# Reshaping a minibinder for a ribonuclease P protein

The surface this binder covers takes in a stretch near the target's N-terminus, a proline-containing loop that runs into a short strand, and the arginine-rich face of a helix. The target is the protein component of ribonuclease P from a candidate-phyla bacterium, and the binder is a helical design of 90 residues.

Target sequence: MAKPVVDPLDSVMRRGRRVHRPGFSVYWLPLTVPLAPRIVVGQKVDKRATVRNLIRRRIRSVLSQAHLRGVGLVVVGRKPILELTFQQLKADLGRILQQIK

Starting binder: PSLEEKLFDAQDAFLDILSEVGSVEGAVSKIRELRKEGKLSEDEAYYMFAYAALFFAYNEGISPEEAAKKVGEDPEEILKIYNEIVEIFQ

Computed backbone of the complex, before any changes:
């Protein structure tokens, strides 16, 4: 009989610390499993897959530059993110990531 | 795309499959199916197999070597990628 699968990023969403901004929400929790950040950009942000993928790539770029270790991280895009330039997104998200370091 | 970008994509794909099928064993089977159908390249499948090994290790408390063997396929290649994931994200 198989055990229930444990996905550590579900724990981050449920029990992690939270920071909310108009364009995105950040959830984080100390975590020893070496997982990349999870980036969620749903159809409520934009119906076009090309737009959602661009937003994911922009968020990914910022997260990769932060070089966070020992933390599980989930970033959820919200519709107002469409109004941010990449530099605004980088500045806003980067400030939050500095608090996690 | 960089190795880090490929690993990001593979993790997302693996987690989507895992959520759908509900077990790591089932996810491994689905990855094999998708590769056979031409929907995953060999490289894409192997990145995802490494994440399966990582989840076996985490969920079952077994070593990375034991986890890679549990996935099957080429366990030496799986373990190599597993160690790259650790190096980049830990």
């Amino acid at each position: 009989m198989a055990k229930p699968v444990v996905d550590p990023l579900d724990s981050v969403m449920r029990r992690g610390r939270r920071v909310h901004r108009p364009g995105f929400s950040v959830y984080w929790l100390p975590l020893t499993v070496p997982l990349a950040p999870r980036i969620v950009v749903g159809q409520k942000v934009d119906k076009r897959a090309t737009v959602r993928n661009l937003i994911r790539r922009r968020i990914r770029s910022v997260l990769s530059q932060a070089h966070l270790r020992g933390v599980g991280l989930v970033v959820v895009g919200r519709k107002p993110i469409l109004e941010l330039t990449f530099q605004q997104l980088k500045a806003d998200l980067g400030r939050i990531l500095q608090q996690i370091k | 795309p960089s190795l880090e970008e490929k690993l990001f994509d593979a993790q997302d794909a693996f987690l989507d499959i895992l959520s759908e099928v509900g077990s790591v064993e089932g996810a491994v089977s689905k990855i094999r199916e998708l590769r056979k159908e031409g929907k995953l390249s060999e490289d894409e499948a192997y990145y995802m197999f490494a994440y399966a090994a990582l989840f076996f290790a985490y969920n079952e408390g077994i070593s990375p070597e034991e986890a890679a063997k549990k996935v099957g396929e080429d366990p030496e290649e799986i373990l190599k990628i597993y160690n790259e994931i650790v190096e980049i994200f830990q």

All structures and binding effects here are computed rather than measured, so they may be mistaken. Each step makes replacements in the binder and compares the result with the running best, which begins as the starting design.

## 1. What does Leu54Lys do in helix 3?

Predicted affinity is far lower. The binder's Leu54 rests against the target's Pro34, and with lysine the model finds no convincing way to dock. A charged tip probably suits proline's nonpolar ring poorly. Leucine stays.

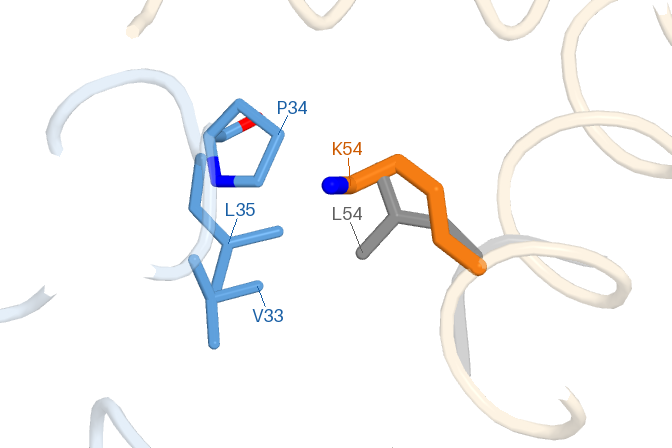
Leu54Lys overlaid on the earlier pose near Val33, Pro34 and Leu35, with the old side chain gray, the new one orange and target residues blue. The close-ups each come from a single predicted structure, whose polar contacts are dashed; the description keeps to bonds found in a majority of the models.

## 2. How do Tyr58Leu and Phe89Val fare together?

Predicted affinity is about the same. In helix 3, Tyr58 touches the target's Val6, Pro8 and Val33, whereas leucine reaches only Pro8. In helix 5, valine keeps phenylalanine's contacts with target Pro34, Leu35 and Ala36. New salt bridges from the binder's Asp9 and Asp12 to target Arg57 and Arg60, respectively, may offset the lost packing. Neither replacement is kept.

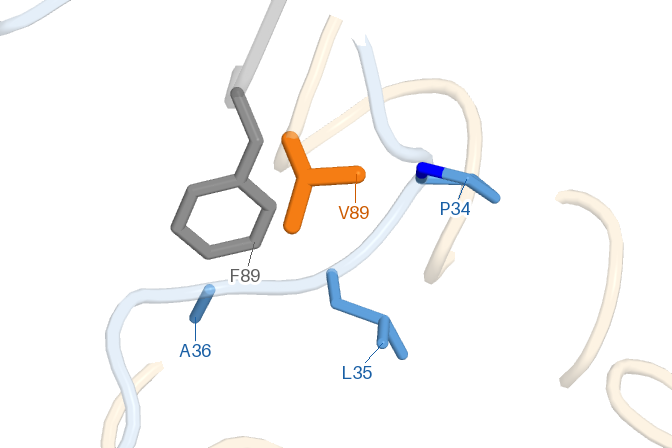
Phe89Val beside the target's Pro34, Leu35 and Ala36.

## 3. What comes of pairing Phe8Leu with Leu54Arg?

The pair is computed to be strongly unfavorable and is dropped. Phe8, in helix 1, lies against the target's Ala36, Pro37 and Arg60, but the variant has no reliable pose to compare. Arginine again puts a charge by target Pro34, which makes it a suspect, although the two effects cannot be separated.

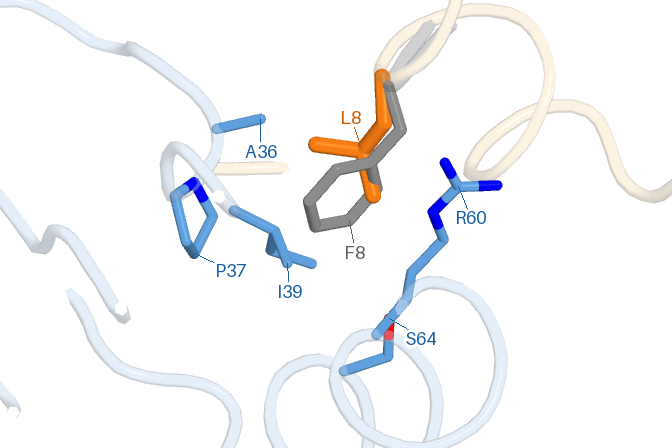
Phe8Leu, superimposed on the earlier pose, with target Ala36, Pro37, Ile39, Arg60 and Ser64.

## 4. What happens with Asp9Asn and Gln11Asn in helix 1?

By the model, this variant is much less likely to bind. The binder's Asp9 forms a salt bridge with target Arg60, while Gln11 lies against target Leu35 and Ala36 and hydrogen-bonds to Ala36's backbone. Asparagine removes the charge at one position and shortens the reach at the other. Either could explain why the docking becomes uncertain, and both are discarded.

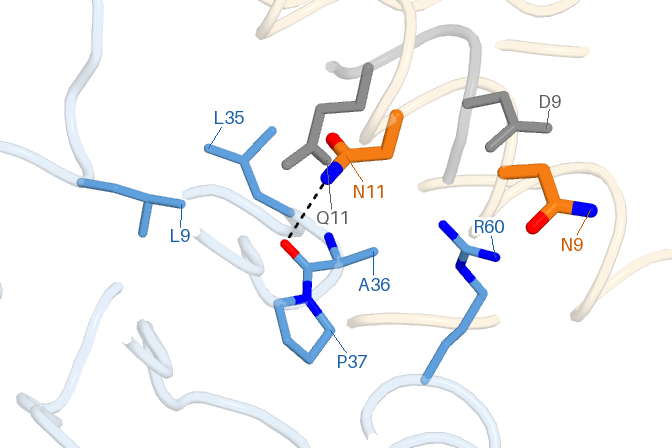
Asp9Asn and Gln11Asn near the target's Leu35, Ala36, Pro37 and Arg60.

## 5. How does Leu54Ile compare?

Predicted affinity is higher, and this becomes the running best. Isoleucine keeps leucine's contact with target Pro34, and the binder's neighboring Phe55 now also meets target Leu35. The side chain stays nonpolar, and its different branching may let helix 3 settle better against the loop.

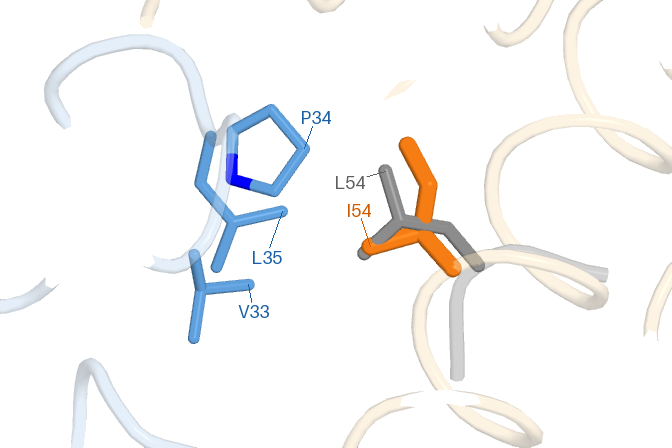
Leu54Ile next to the target's Val33, Pro34 and Leu35.

## 6. What is the effect of Phe55Tyr with Ile85Leu?

The combination is computed to be strongly favorable, and both replacements are carried forward. In helix 3, tyrosine keeps phenylalanine's packing on target Asp7, Pro8 and Leu35, and adds a hydrogen bond to Asp7. In helix 5, Leu85 only grazes target Pro34, where isoleucine sat snugly.

Elsewhere, the binder's Ile54 gains target Leu35 and its Gln90 gains Thr32, while its Asp16 loses a salt bridge to Arg38. Tyrosine's hydroxyl is a plausible source of the gain, but neither replacement is tested alone.

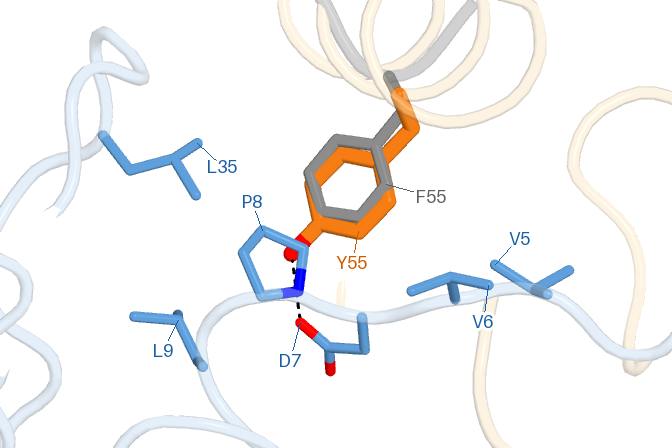
Phe55Tyr among target residues including Asp7, Pro8 and Leu35.

## 7. Where do Asp12Gln and Tyr51Trp lead?

Predicted affinity is lower, so the running best stands. Asp12, in helix 1, has no stable partner in that design, whereas glutamine hydrogen-bonds to target Arg38 and the backbone of Pro37 and Ile39. In helix 3, tryptophan extends tyrosine's contact with target Leu35 to Pro34 and Ala36.

However, the binder's Gln11 and Ile54 both lose Leu35, and its Phe89 loses Pro37. The new contacts may come at the expense of a better existing fit.

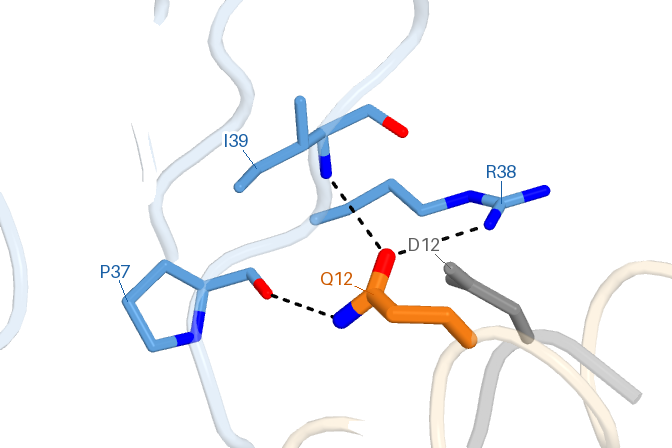
Asp12Gln alongside the target's Pro37, Arg38 and Ile39.

## 8. What does Gln11Arg change?

The model makes binding much less likely. Arginine keeps the hydrogen bond to target Ala36's backbone, but trades glutamine's packing on Leu35 and Ala36 for contact with Arg38. The binder's Leu15 also loses Arg38. Lost packing and neighboring positive charges could both contribute. Glutamine is retained.

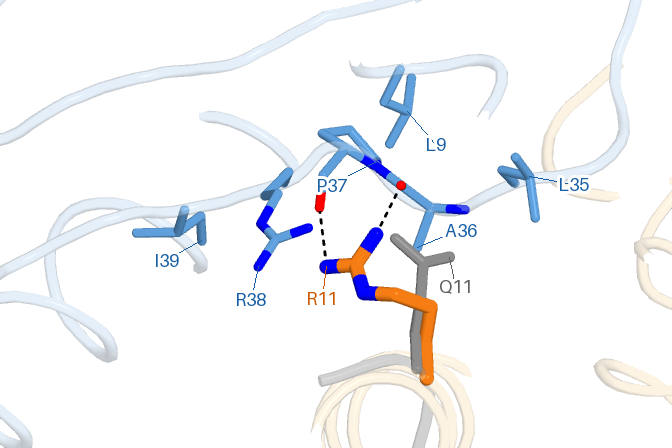
Gln11Arg with the target's Leu35, Ala36, Pro37 and Arg38.

## 9. Does Val86Ile matter in helix 5?

Predicted affinity is essentially unchanged. Both side chains sit against target Pro34, and isoleucine's extra carbon finds no new partner. Valine stays.

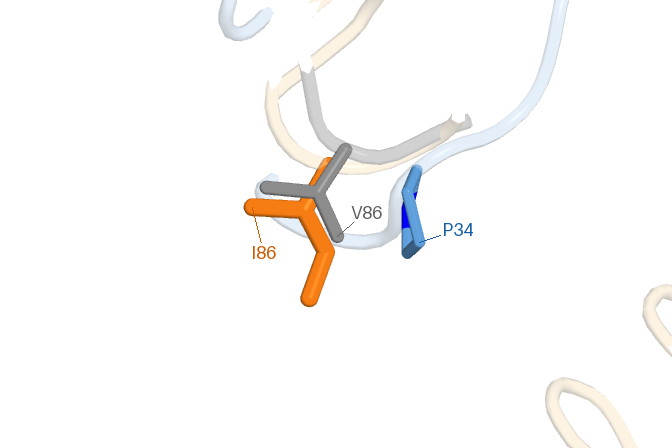
Val86Ile beside the target's Pro34.

## 10. How does Phe89Leu fare alone?

It is computed to be unfavorable and is set aside. Leucine still meets target Pro34, Leu35 and Ala36 and gains a backbone hydrogen bond with Gly70, but loses Pro37. The binder's Phe8 also loses target Ile39. Reduced loop coverage may be the cost, though valine's tolerance in step 2, in a different background, argues against a simple size rule.

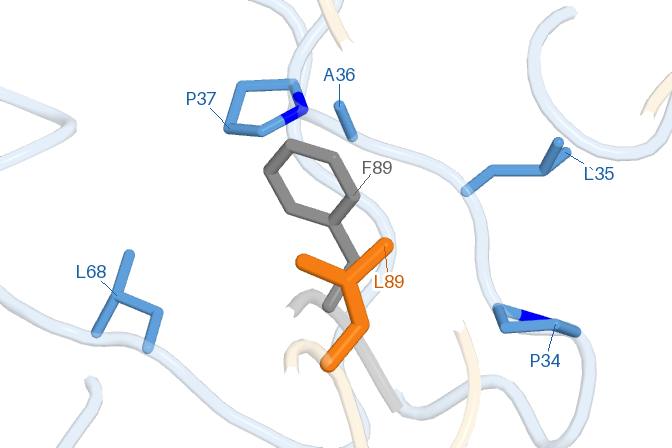
Phe89Leu near the target's Pro34, Leu35, Ala36, Pro37 and Leu68.

## 11. What about Glu87Asn in helix 5?

By the model, binding is about as likely as before. This position hydrogen-bonds to target Arg69 through its own backbone, which asparagine does too, so the side chain probably matters little. Glutamate remains.

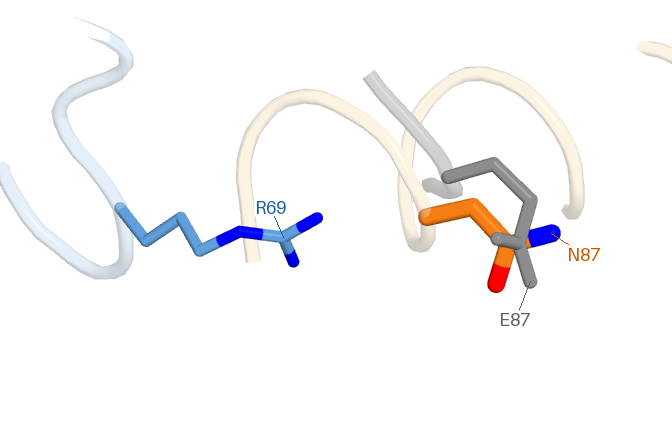
Glu87Asn next to the target's Arg69.

## 12. What follows from Tyr51Glu?

Predicted affinity is much lower. Tyr51 leans on target Leu35, whereas glutamate forms a salt bridge with Arg38 and the binder adopts a different pose. The ion pair apparently cannot make up for the original arrangement, and the replacement is dropped.

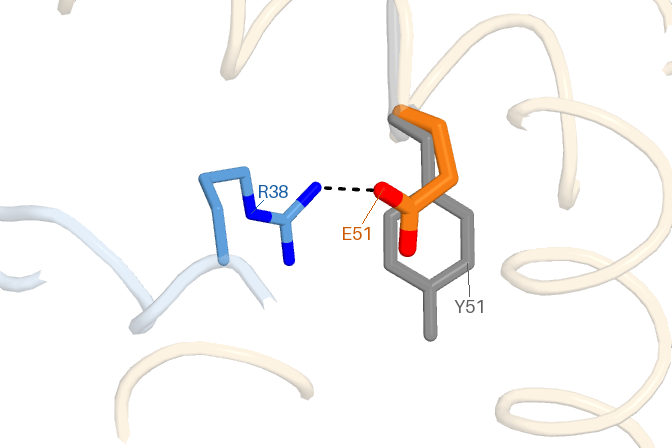
Tyr51Glu and target Arg38, with the old binder overlaid on the new pose.

## 13. How do Phe8Leu and Tyr51Leu perform?

This variant is less likely to bind, by the model, and is not kept. Leu8 holds phenylalanine's contacts with target Ala36, Pro37 and Arg60 but loses Ile39. Leu51 scarcely reaches target Leu35. Either loss might outweigh the gains elsewhere, which include a hydrogen bond from the binder's Glu4 to target His67.

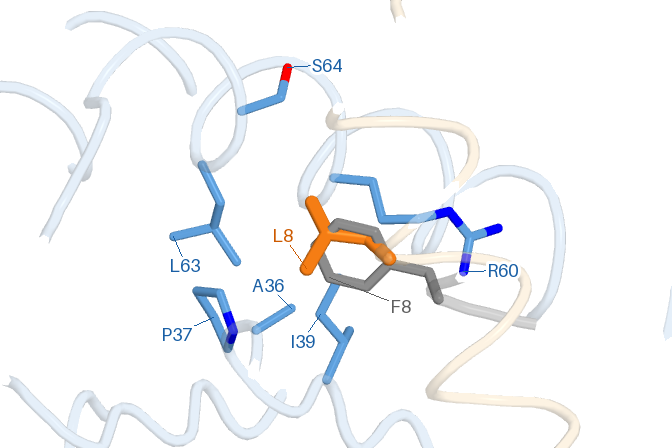
Phe8Leu facing target residues including Ala36, Pro37, Ile39 and Arg60.

## 14. What does Phe8Ile do?

Predicted affinity is far higher, giving a new running best. Isoleucine gives up target Ala36, keeps Pro37, Ile39 and Arg60, and adds Ser64. The binder's Glu5 now rests on target Arg60 and Ser64, and its Glu4 hydrogen-bonds to His67. A compact side chain may let helix 1 approach the target's helix while still holding Ile39, which leucine lost in step 13.

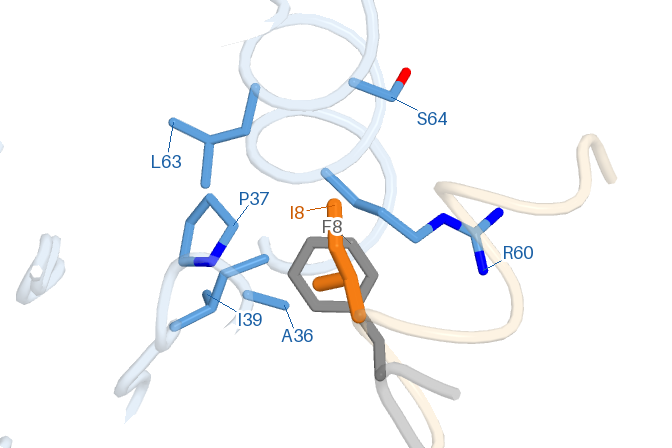
Phe8Ile amid the target's Ala36, Pro37, Ile39, Arg60 and Ser64.

## 15. What is the result of Leu7Pro in helix 1?

The replacement is computed to be highly unfavorable, so leucine stays. Both residues only brush target Ala36, and that contact explains little. Proline lacks the backbone NH that a helix uses for hydrogen bonding, so it may distort helix 1. Consistent with a shift, the binder's Glu5 loses target Ser64 and its Ile54 loses Leu35.

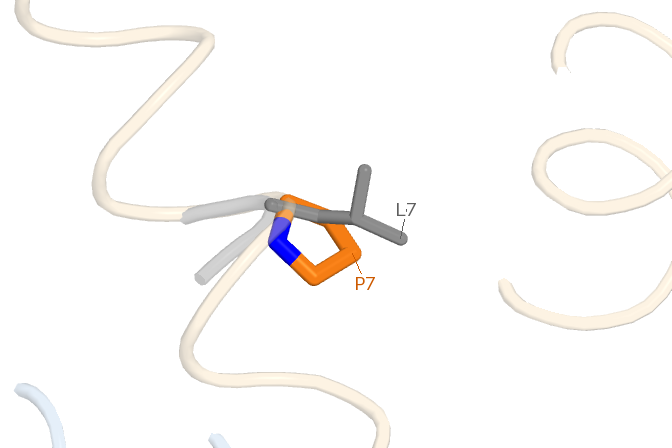
Leu7Pro, with no target residue near enough to be drawn.

## 16. How do Asp9Leu and Gln11Phe work out?

Predicted affinity is far lower, and neither is adopted. Leucine cannot make Asp9's salt bridges to target Arg56 and Arg60, and phenylalanine's ring cannot replace Gln11's hydrogen bond to the backbone of target Ala36. No trustworthy pose emerges, and either loss could be responsible.

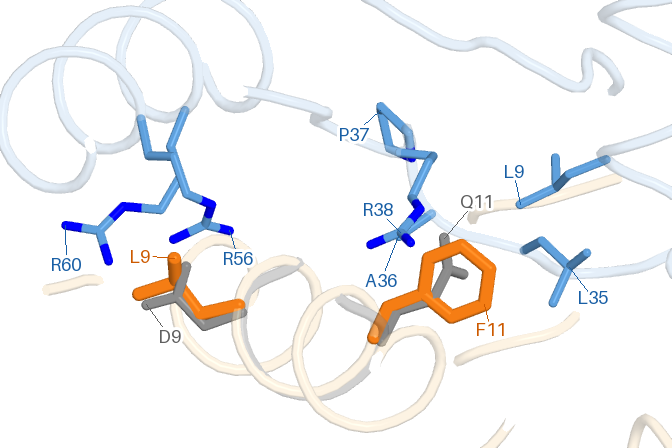
Asp9Leu and Gln11Phe overlaid on the earlier pose, near target Leu35, Ala36, Arg56 and Arg60.

## What this target wants from a binder

The overall best is the design from step 14, carrying Phe8Ile, Leu54Ile, Phe55Tyr and Ile85Leu. Its predicted affinity is far higher than the starting design's, and the model is confident in its interface.

Final binder: PSLEEKLIDAQDAFLDILSEVGSVEGAVSKIRELRKEGKLSEDEAYYMFAYAAIYFAYNEGISPEEAAKKVGEDPEEILKIYNELVEIFQ

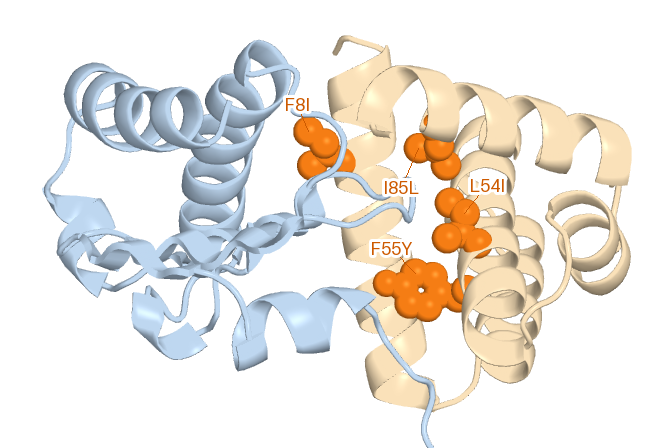
The final complex, with the target pale blue, the binder pale orange and the side chains that differ from the start as orange spheres.

The predictions favor nonpolar cover for the target's loop from Pro34 to Pro37, supplied by the binder's Tyr51, Ile54, Val86 and Phe89. They favor isoleucine at binder position 8, between the target's strand and helix. Tyrosine at 55 offers both packing and a hydrogen bond to target Asp7, though it shares credit with Leu85.

On helix 1, they favor keeping Gln11 against the target's Ala36 backbone. Acidic Asp9, Asp12 and Asp16 pair with the target's Arg38, Arg56 and Arg60 in the final model, although none is tested alone. Binder positions 86 and 87 accept the replacements tried.

The predictions disfavor positive charge at binder positions 11 and 54, glutamate at 51, leucine at 89 and proline at 7. Above all, they favor preserving the fit against the target's loop over adding contacts that disturb it.